The antibody Fv in this case covered a largely β-stranded surface of a DUF1579 domain-containing protein from Hyphomicrobiales, where exposed hydrophobic side chains lay among acidic residues and arginines.

Target sequence: MTPPDKVAPDPIQTPPGPAEQPANPAAMDAIGVPAKVWAVRIAGGWEADGKRGFSRVIGTFEGDAQRLTVQWLAEPDGRVVGSKVLEDEEAAKLTFGDMRAEPEDRGGVTVFLDTLPDADGIRDTWVLIIGGPGEARFGPAMN

Starting antibody: VH: EVQLQQSGAELVKAGASVKLSCPASGLDFTELFMHWVKQRPEQGLEWIGRIDPEFGFQKFDPKFQGKATITADTSSNTAYLQLSSLTSEDTAVYYCARPATRGKAYWGQGTTLTVSS VL: DIQMTQSSSSFSVSLGDRVTITCKATEDVSYYLAWYQQKPGSAPRLLISGASELATGVPSRFSGSGSGKDYTLSITSLQTEDVATYYCQQSYTYRLTFGGGTKLEIK

Co-folded model of the target and the binder:
Amino acid sequence: MTPPDKVAPDPIQTPPGPAEQPANPAAMDAIGVPAKVWAVRIAGGWEADGKRGFSRVIGTFEGDAQRLTVQWLAEPDGRVVGSKVLEDEEAAKLTFGDMRAEPEDRGGVTVFLDTLPDADGIRDTWVLIIGGPGEARFGPAMN
Amino acid sequence: EVQLQQSGAELVKAGASVKLSCPASGLDFTELFMHWVKQRPEQGLEWIGRIDPEFGFQKFDPKFQGKATITADTSSNTAYLQLSSLTSEDTAVYYCARPATRGKAYWGQGTTLTVSS
Amino acid sequence: DIQMTQSSSSFSVSLGDRVTITCKATEDVSYYLAWYQQKPGSAPRLLISGASELATGVPSRFSGSGSGKDYTLSITSLQTEDVATYYCQQSYTYRLTFGGGTKLEIK
């Protein structure tokens, strides 16, 4: 009988390099997307001041409510160069579903935001217009 | 009380241009789109296009590309429709219209444009 | 582009009737459908948005229904003030399109 007291060698303790980032502990899933994110949609391209990139819309749950955020990412590294949380008292009462993006004729993109029926079975139509970094607005479509 | 108080009737010669105005009051002018709609005599409604007054984004029905320009002046809370190279087909009533939340929409009273030869 | 068709250009109706006006789209518009009322000399008035949402101040005798490509406006007890032309309009795409209109006329 051998009670092998195997002494594991101490791993070499070196600080991680500046490029190493720990995974986000709150996103303990296989792909690293926080569970509160219910949607990510690429919206459209932008070009300003000799730079270019793309915009995206991110839907998150904040408790029982939904929040929409627009981010502008720069090429080539995908660095976020702008972020805008969309706020509207009437929109806060809605539950959003699918998003459909359509380019604007003079630059920018319009995102049509589908709503789920409310308690009375009513659906509103909302749009999000996105331009260059920082340029976004949110409101009802014509109908 | 929201009001879209469109400019008065216009009589304009063919080949010229015209600029119709839609001053708005009782609302946050930059919050929502402003739309323009055409209605020829005894006929239906045609959407021309719309503008986002805050950022100036415009969208047009392809039929009106090159014919119509839509602008907005946030200092006077006024939207404009400019029509170029006028023909008799442009004789119509032109409405500005604005959506609102919870199933509301506001329409101007309309501006009658008559294009003479 | 999405074309909107109202199959009847006019209806002859009597006061108190239940009136049903139909609207068909060439493509699925997923409830992005509005109904407008227009009387001679006046701007259109929004009646219904989102296929079924009654606009502010519209009497409850008006209702909207439908899905996909097929939508209906109903008036359950026609009043004299309901004599008008009715238009459907889709907002599923940026290019808004209207139906040709349906005019109600008293018999």

All structures were computed, so every binding outcome is a prediction rather than a measurement. Numbering is sequential along each chain. Antibody residues are marked heavy or light, and unmarked residues belong to the target. Each variant was built on the template, the best design so far, and its changes were kept only if it improved on that design.

Heavy Q58T + light Y94G replaced a glutamine resting against Arg106 and a tyrosine that met Glu102 with both ring and backbone. The variant was predicted to bind more strongly than the starting antibody and became the template. The threonine only grazed residues Glu104 to Arg106, the glycine kept the backbone hydrogen bond, and heavy Lys59 lost its salt bridge to Asp105. These contacts did not explain the gain.

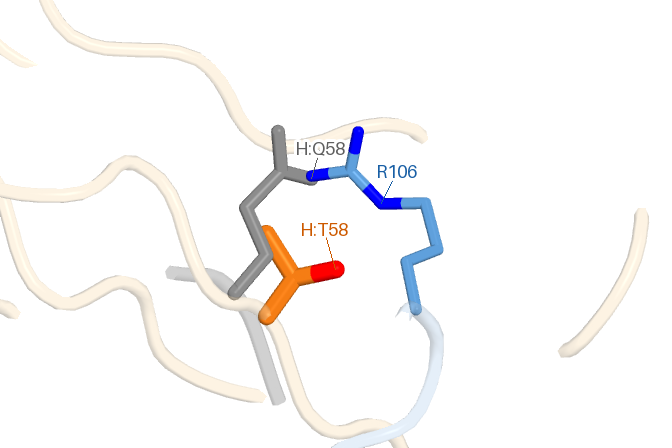
Heavy Q58T beside Arg106, with the old side chain gray, the new one orange and the target blue. Only one of the repeated predictions is pictured each time, with dashes for its possible hydrogen bonds; the text goes by what most predictions agree on, which may be fewer bonds.

Heavy F55K+G56S altered a phenylalanine lying across Ile129, Glu135, Ala136 and Arg137, and a glycine skimming Arg106. Modelled binding was far weaker than in the template. The lysine formed a salt bridge with Glu135 and the serine backbone bonded to Arg106, but exposed polar contacts probably could not replace the ring's broad packing.

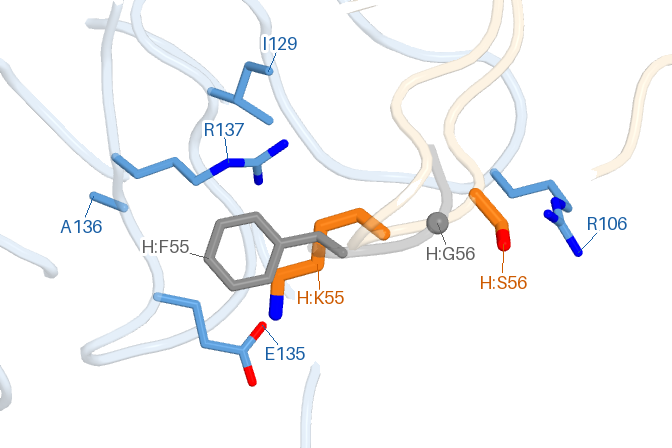
Heavy F55K+G56S with Arg106, Ile129, Glu135, Ala136 and Arg137.

Light Y31F removed the hydroxyl from a tyrosine that brushed Arg123. In predicted binding, the variant was on par with the template. Phenylalanine made the same faint contact, suggesting that the hydroxyl contributed little.

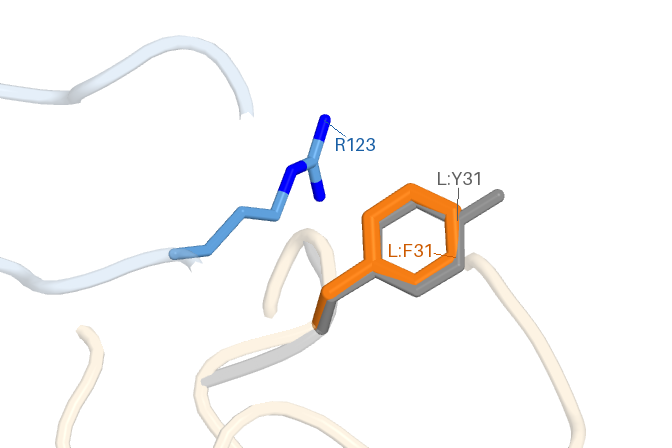
Light Y31F beside Arg123.

Light S91Y enlarged a serine set against the target's terminal Asn143. The variant was computed to bind about as strongly as the template. Tyrosine reached Thr125 and Met142, and heavy-chain hydrogen bonds to Thr110 and Asp105 appeared, without evident net benefit.

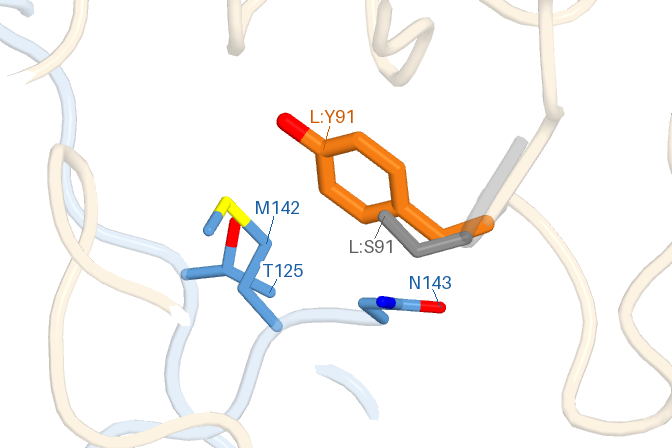
Light S91Y with Thr125, Met142 and Asn143.

Light S49H+S91F replaced two serines that both touched Asn143. The modelled association was about as strong as the template's. Phenylalanine kept that contact while histidine barely reached Met142, so the region seemed to accept bulk without rewarding it.

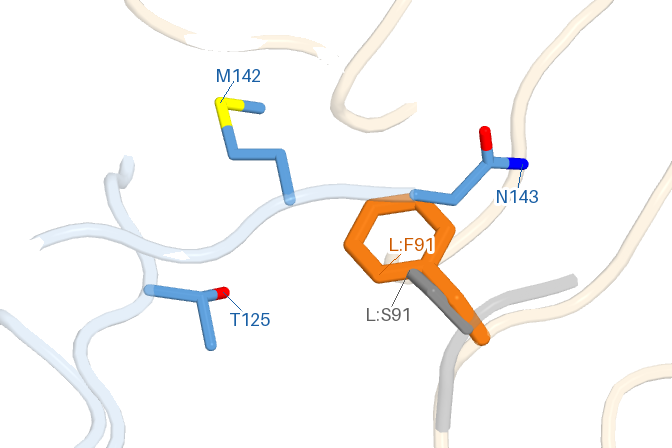
Light S91F with Thr125, Met142 and Asn143.

Light Y32H changed a tyrosine that hydrogen-bonded to Asp114 and leaned on Thr125. This made the antibody superior in predicted binding, and it became the template. Histidine hydrogen-bonded to both residues, its compact ring with two nitrogens probably suiting this polar pair better.

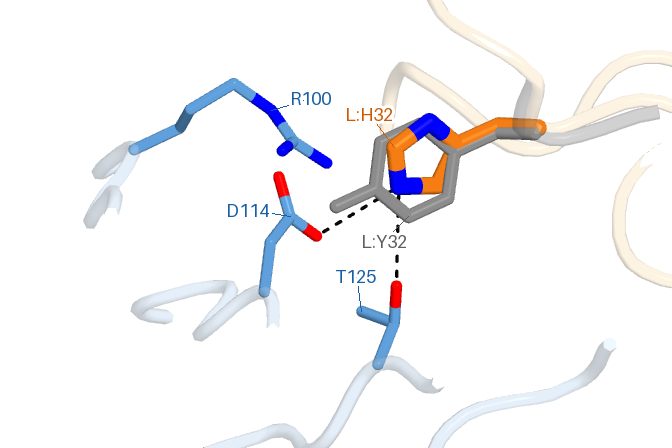
Light Y32H with Arg100, Asp114 and Thr125.

Heavy F33W enlarged a ring seated on Val127 and Ile129. The variant was expected to bind about as well as the template. Tryptophan also covered Thr110 and Phe112, while nearby backbone hydrogen bonds were gained at Asp105 and lost at Arg106. Phenylalanine apparently already supplied the useful packing.

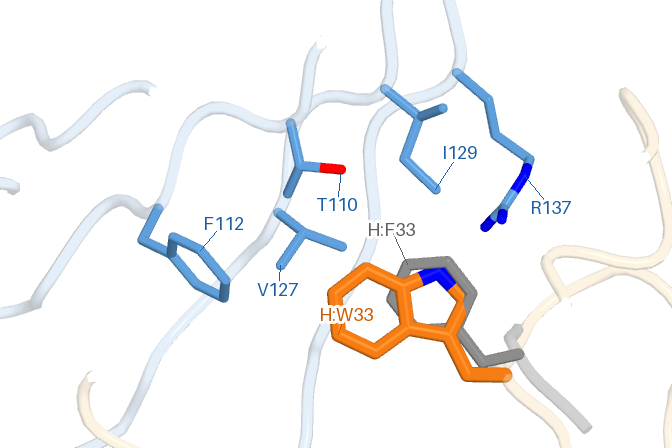
Heavy F33W with Thr110, Phe112, Val127 and Ile129.

Heavy E54G + light S91H replaced a glutamate lying against Arg137 and a serine now just touching Met142 and Asn143. Computed binding stayed near the template's level. Glycine scarcely reached Arg137 and histidine found no steady partner, suggesting that neither original side chain was essential here.

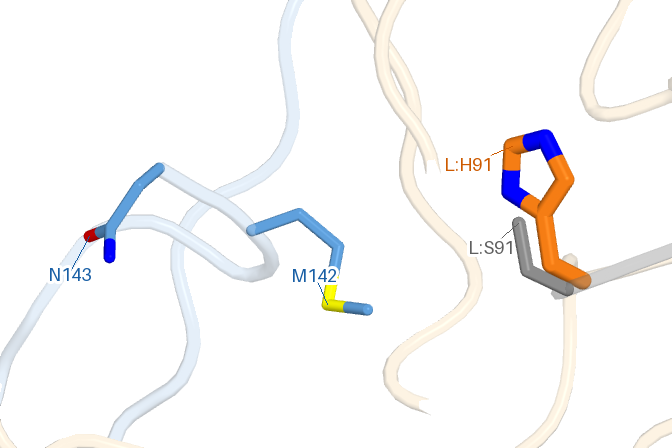
Light S91H with Met142 and Asn143.

Heavy A100T changed an alanine in marginal contact with Ala141. The antibody remained level with the template in predicted binding. Threonine merely brushed Pro140, probably too peripheral a contact to matter.

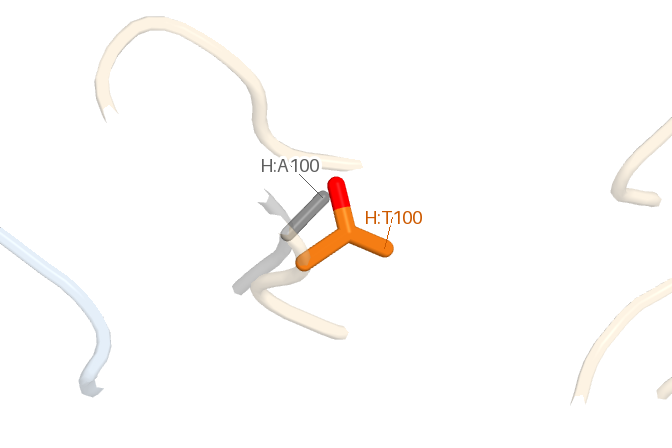
Heavy A100T, with no target residue near enough to draw.

Heavy E31Y+F57N + light E53W+G94K involved both chains. Heavy Phe57 had spanned Glu104, Arg106, Gly108, Ile129 and Gly131, and light Glu53 had engaged Ile122 and Arg123. The backbones of heavy Glu31 and light Gly94 had bonded to Arg137 and Glu102, respectively. The variant was predicted to bind far less strongly than the template. The antibody shifted, asparagine held only Glu104 and Arg106, and the other three positions lost their hydrogen bonds. Lost aromatic packing plausibly contributed, although no change was isolated.

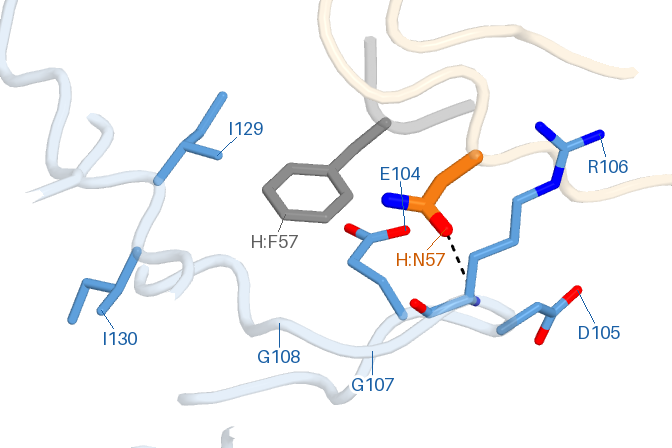
Heavy F57N with Glu104, Arg106, Gly108 and Ile129.

Heavy F33W+H35Y altered the ring on Val127 and Ile129 and a histidine touching Met142. Modelled binding was about as strong as in the template. Tryptophan spread to Thr110, Phe112 and Met142, while tyrosine had no stable contact, so one residue may simply have taken over from the other.

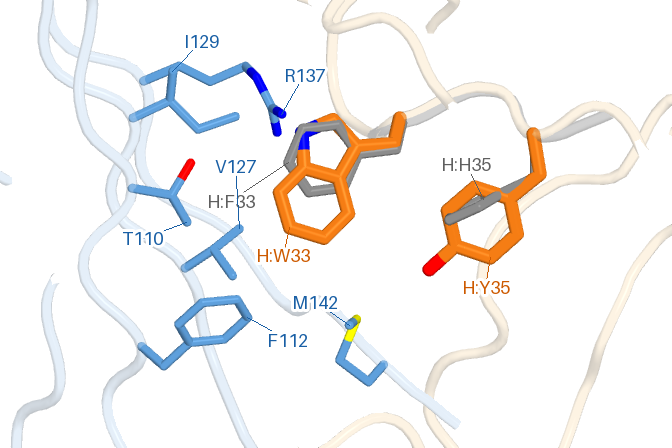
Heavy F33W+H35Y with Thr110, Phe112, Val127, Ile129 and Met142.

Heavy E31R+P99V+T101Y + light Y31F replaced, in order, a glutamate whose backbone bonded to Arg137, a proline on Met142, a threonine with no steady partner and a tyrosine against Arg123. The combination surpassed the template in predicted binding and took its place. Arginine kept the backbone bond, touched Pro140 and formed salt bridges with Asp88 and Glu90. Valine stayed on Met142, heavy Tyr101 settled against Glu90, Trp126 and Pro140, and light Phe31 made no lasting contact. Matching the acidic patch and adding aromatic packing probably helped, but their shares could not be separated.

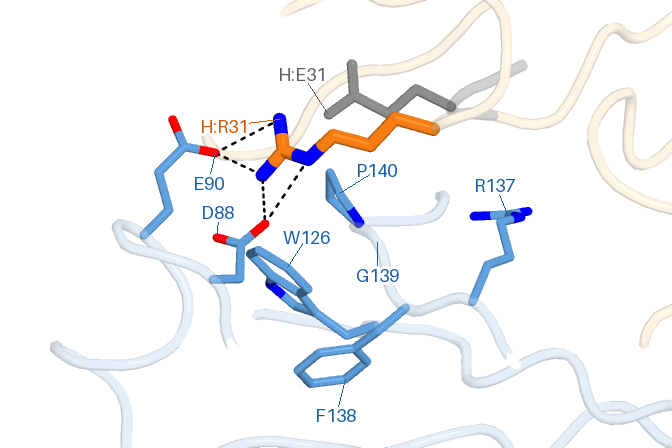
Heavy E31R with Asp88, Glu90, Arg137 and Pro140.

Heavy R50M+T58K+R102N + light Q89V changed four polar residues. Heavy Arg50 had paired with Glu104, and heavy Arg102 with Asp118 and Asp124; the threonine had bonded to Asp105, and the glutamine had grazed Met142. The variant was computed to bind far more weakly than the template. Asparagine had no steady partner and the other replacements made only glancing contacts. Losing three salt bridges at these positions was the likeliest explanation.

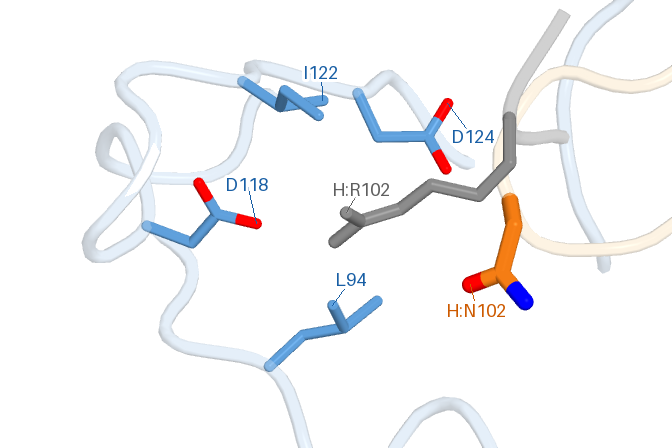
Heavy R102N with Asp118, Ile122 and Asp124.

Heavy R31H+D52E+E54Q + light E53F altered the arginine bridging Asp88 and Glu90, an aspartate paired with Arg137, a glutamate resting on Arg137, and a glutamate bonded to Arg123 and Asn143. The predicted association was weaker than the template's. Histidine bonded to the Pro140 backbone, but the salt bridges of heavy positions 31 and 52 vanished, as did the hydrogen bonds of light position 53. Since heavy Glu52 kept its charge yet lost its bridge, geometry presumably mattered too.

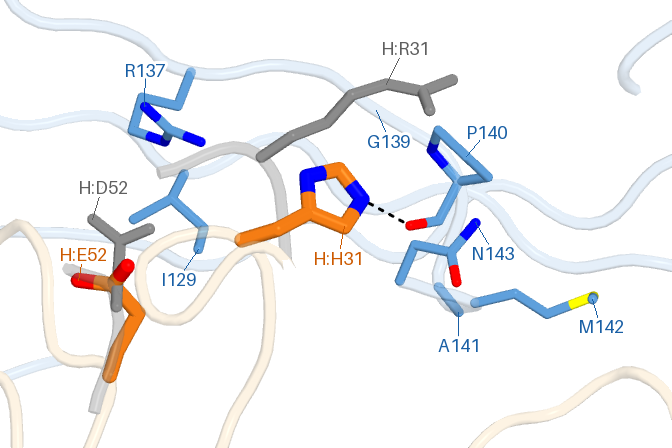
Heavy R31H+D52E with Ile129, Arg137, Gly139, Pro140 and Asn143.

Heavy E54G + light H32N replaced the glutamate against Arg137 and the histidine linking Asp114 and Thr125. The pair left the antibody inferior to the template in modelled binding. Asparagine bonded only to Thr125, glycine hardly met Arg137, and heavy Arg31 lost its bonds to Glu90 and Arg137. Earlier tolerance of heavy E54G pointed toward the missing Asp114 bond, although the template had since changed.

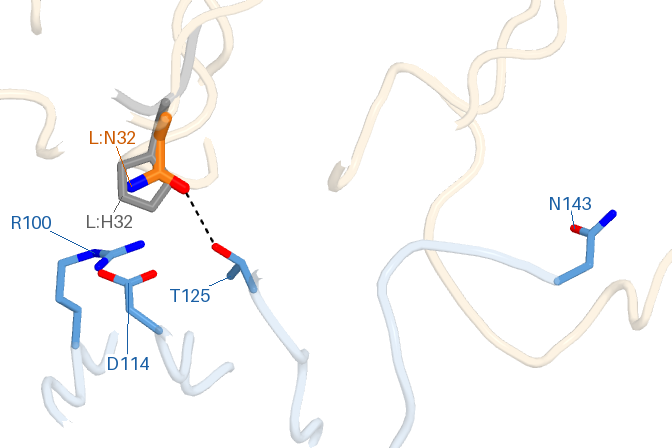
Light H32N with Asp114 and Thr125.

Heavy L32S+V99G+Y101S + light G94F changed a leucine on Pro140, the valine on Met142, the tyrosine against Glu90, Trp126 and Pro140, and the glycine bonded to Glu102. The variant was expected to bind far less strongly than the template. The serines hydrogen-bonded to the Pro140 backbone and Glu90, the new glycine barely reached Met142, and phenylalanine covered Glu102 and Phe112. The added contacts probably could not offset the packing lost around Pro140 and Met142.

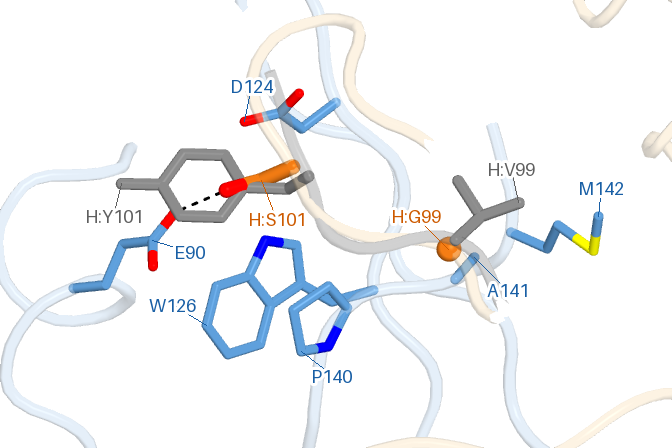
Heavy V99G+Y101S with Glu90, Trp126, Pro140 and Met142.

Light T93P replaced a threonine that only skimmed Glu102 and Phe112. Computed binding was far weaker than in the template. Proline's contacts were similarly faint and did not explain the drop. Its rigid backbone may have distorted the loop and disturbed the wider fit, since heavy-chain contacts with Glu90, Asp105 and Arg106 were lost.

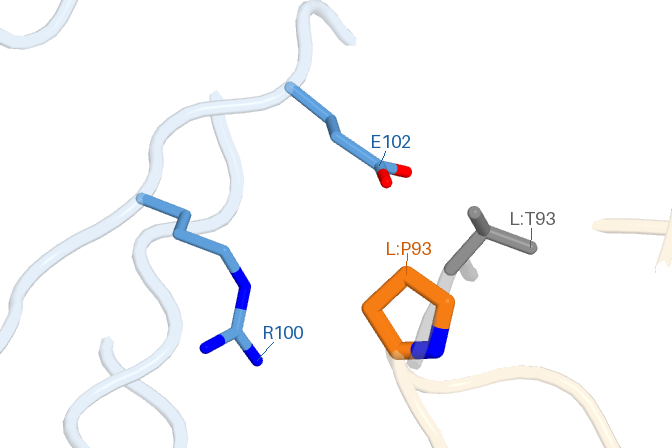
Light T93P with Arg100 and Glu102.

The best design carried heavy E31R+Q58T+P99V+T101Y + light Y31F+Y32H+Y94G. It had a confidently modelled interface and was predicted to bind far better than the starting antibody.

Final antibody: VH: EVQLQQSGAELVKAGASVKLSCPASGLDFTRLFMHWVKQRPEQGLEWIGRIDPEFGFTKFDPKFQGKATITADTSSNTAYLQLSSLTSEDTAVYYCARVAYRGKAYWGQGTTLTVSS VL: DIQMTQSSSSFSVSLGDRVTITCKATEDVSFHLAWYQQKPGSAPRLLISGASELATGVPSRFSGSGSGKDYTLSITSLQTEDVATYYCQQSYTGRLTFGGGTKLEIK

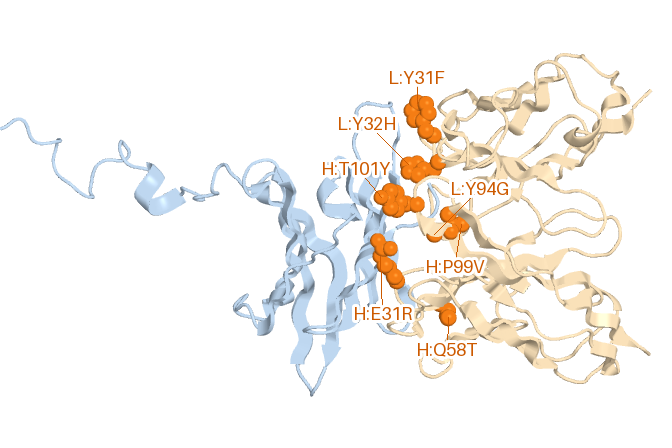
The final complex, with the target pale blue, the antibody pale orange and the changed side chains as orange spheres.

Overall, the predictions favored a hydrophobic core with well-placed charges around it. Phenylalanines at heavy 33, 55 and 57 surrounded Ile129, while heavy Leu32, Val99 and Tyr101 covered Trp126, Pro140 and Met142. Arginines at heavy 31, 50 and 102 met acidic patches, and heavy Asp52 paired with Arg137. Light His32 bonded to both Asp114 and Thr125, and light Glu53 to Arg123 and Asn143. Extra bulk at heavy 33 or light 91 brought no predicted gain. The models disfavored proline at light 93, along with combinations that removed salt bridges or traded core packing for polar side chains.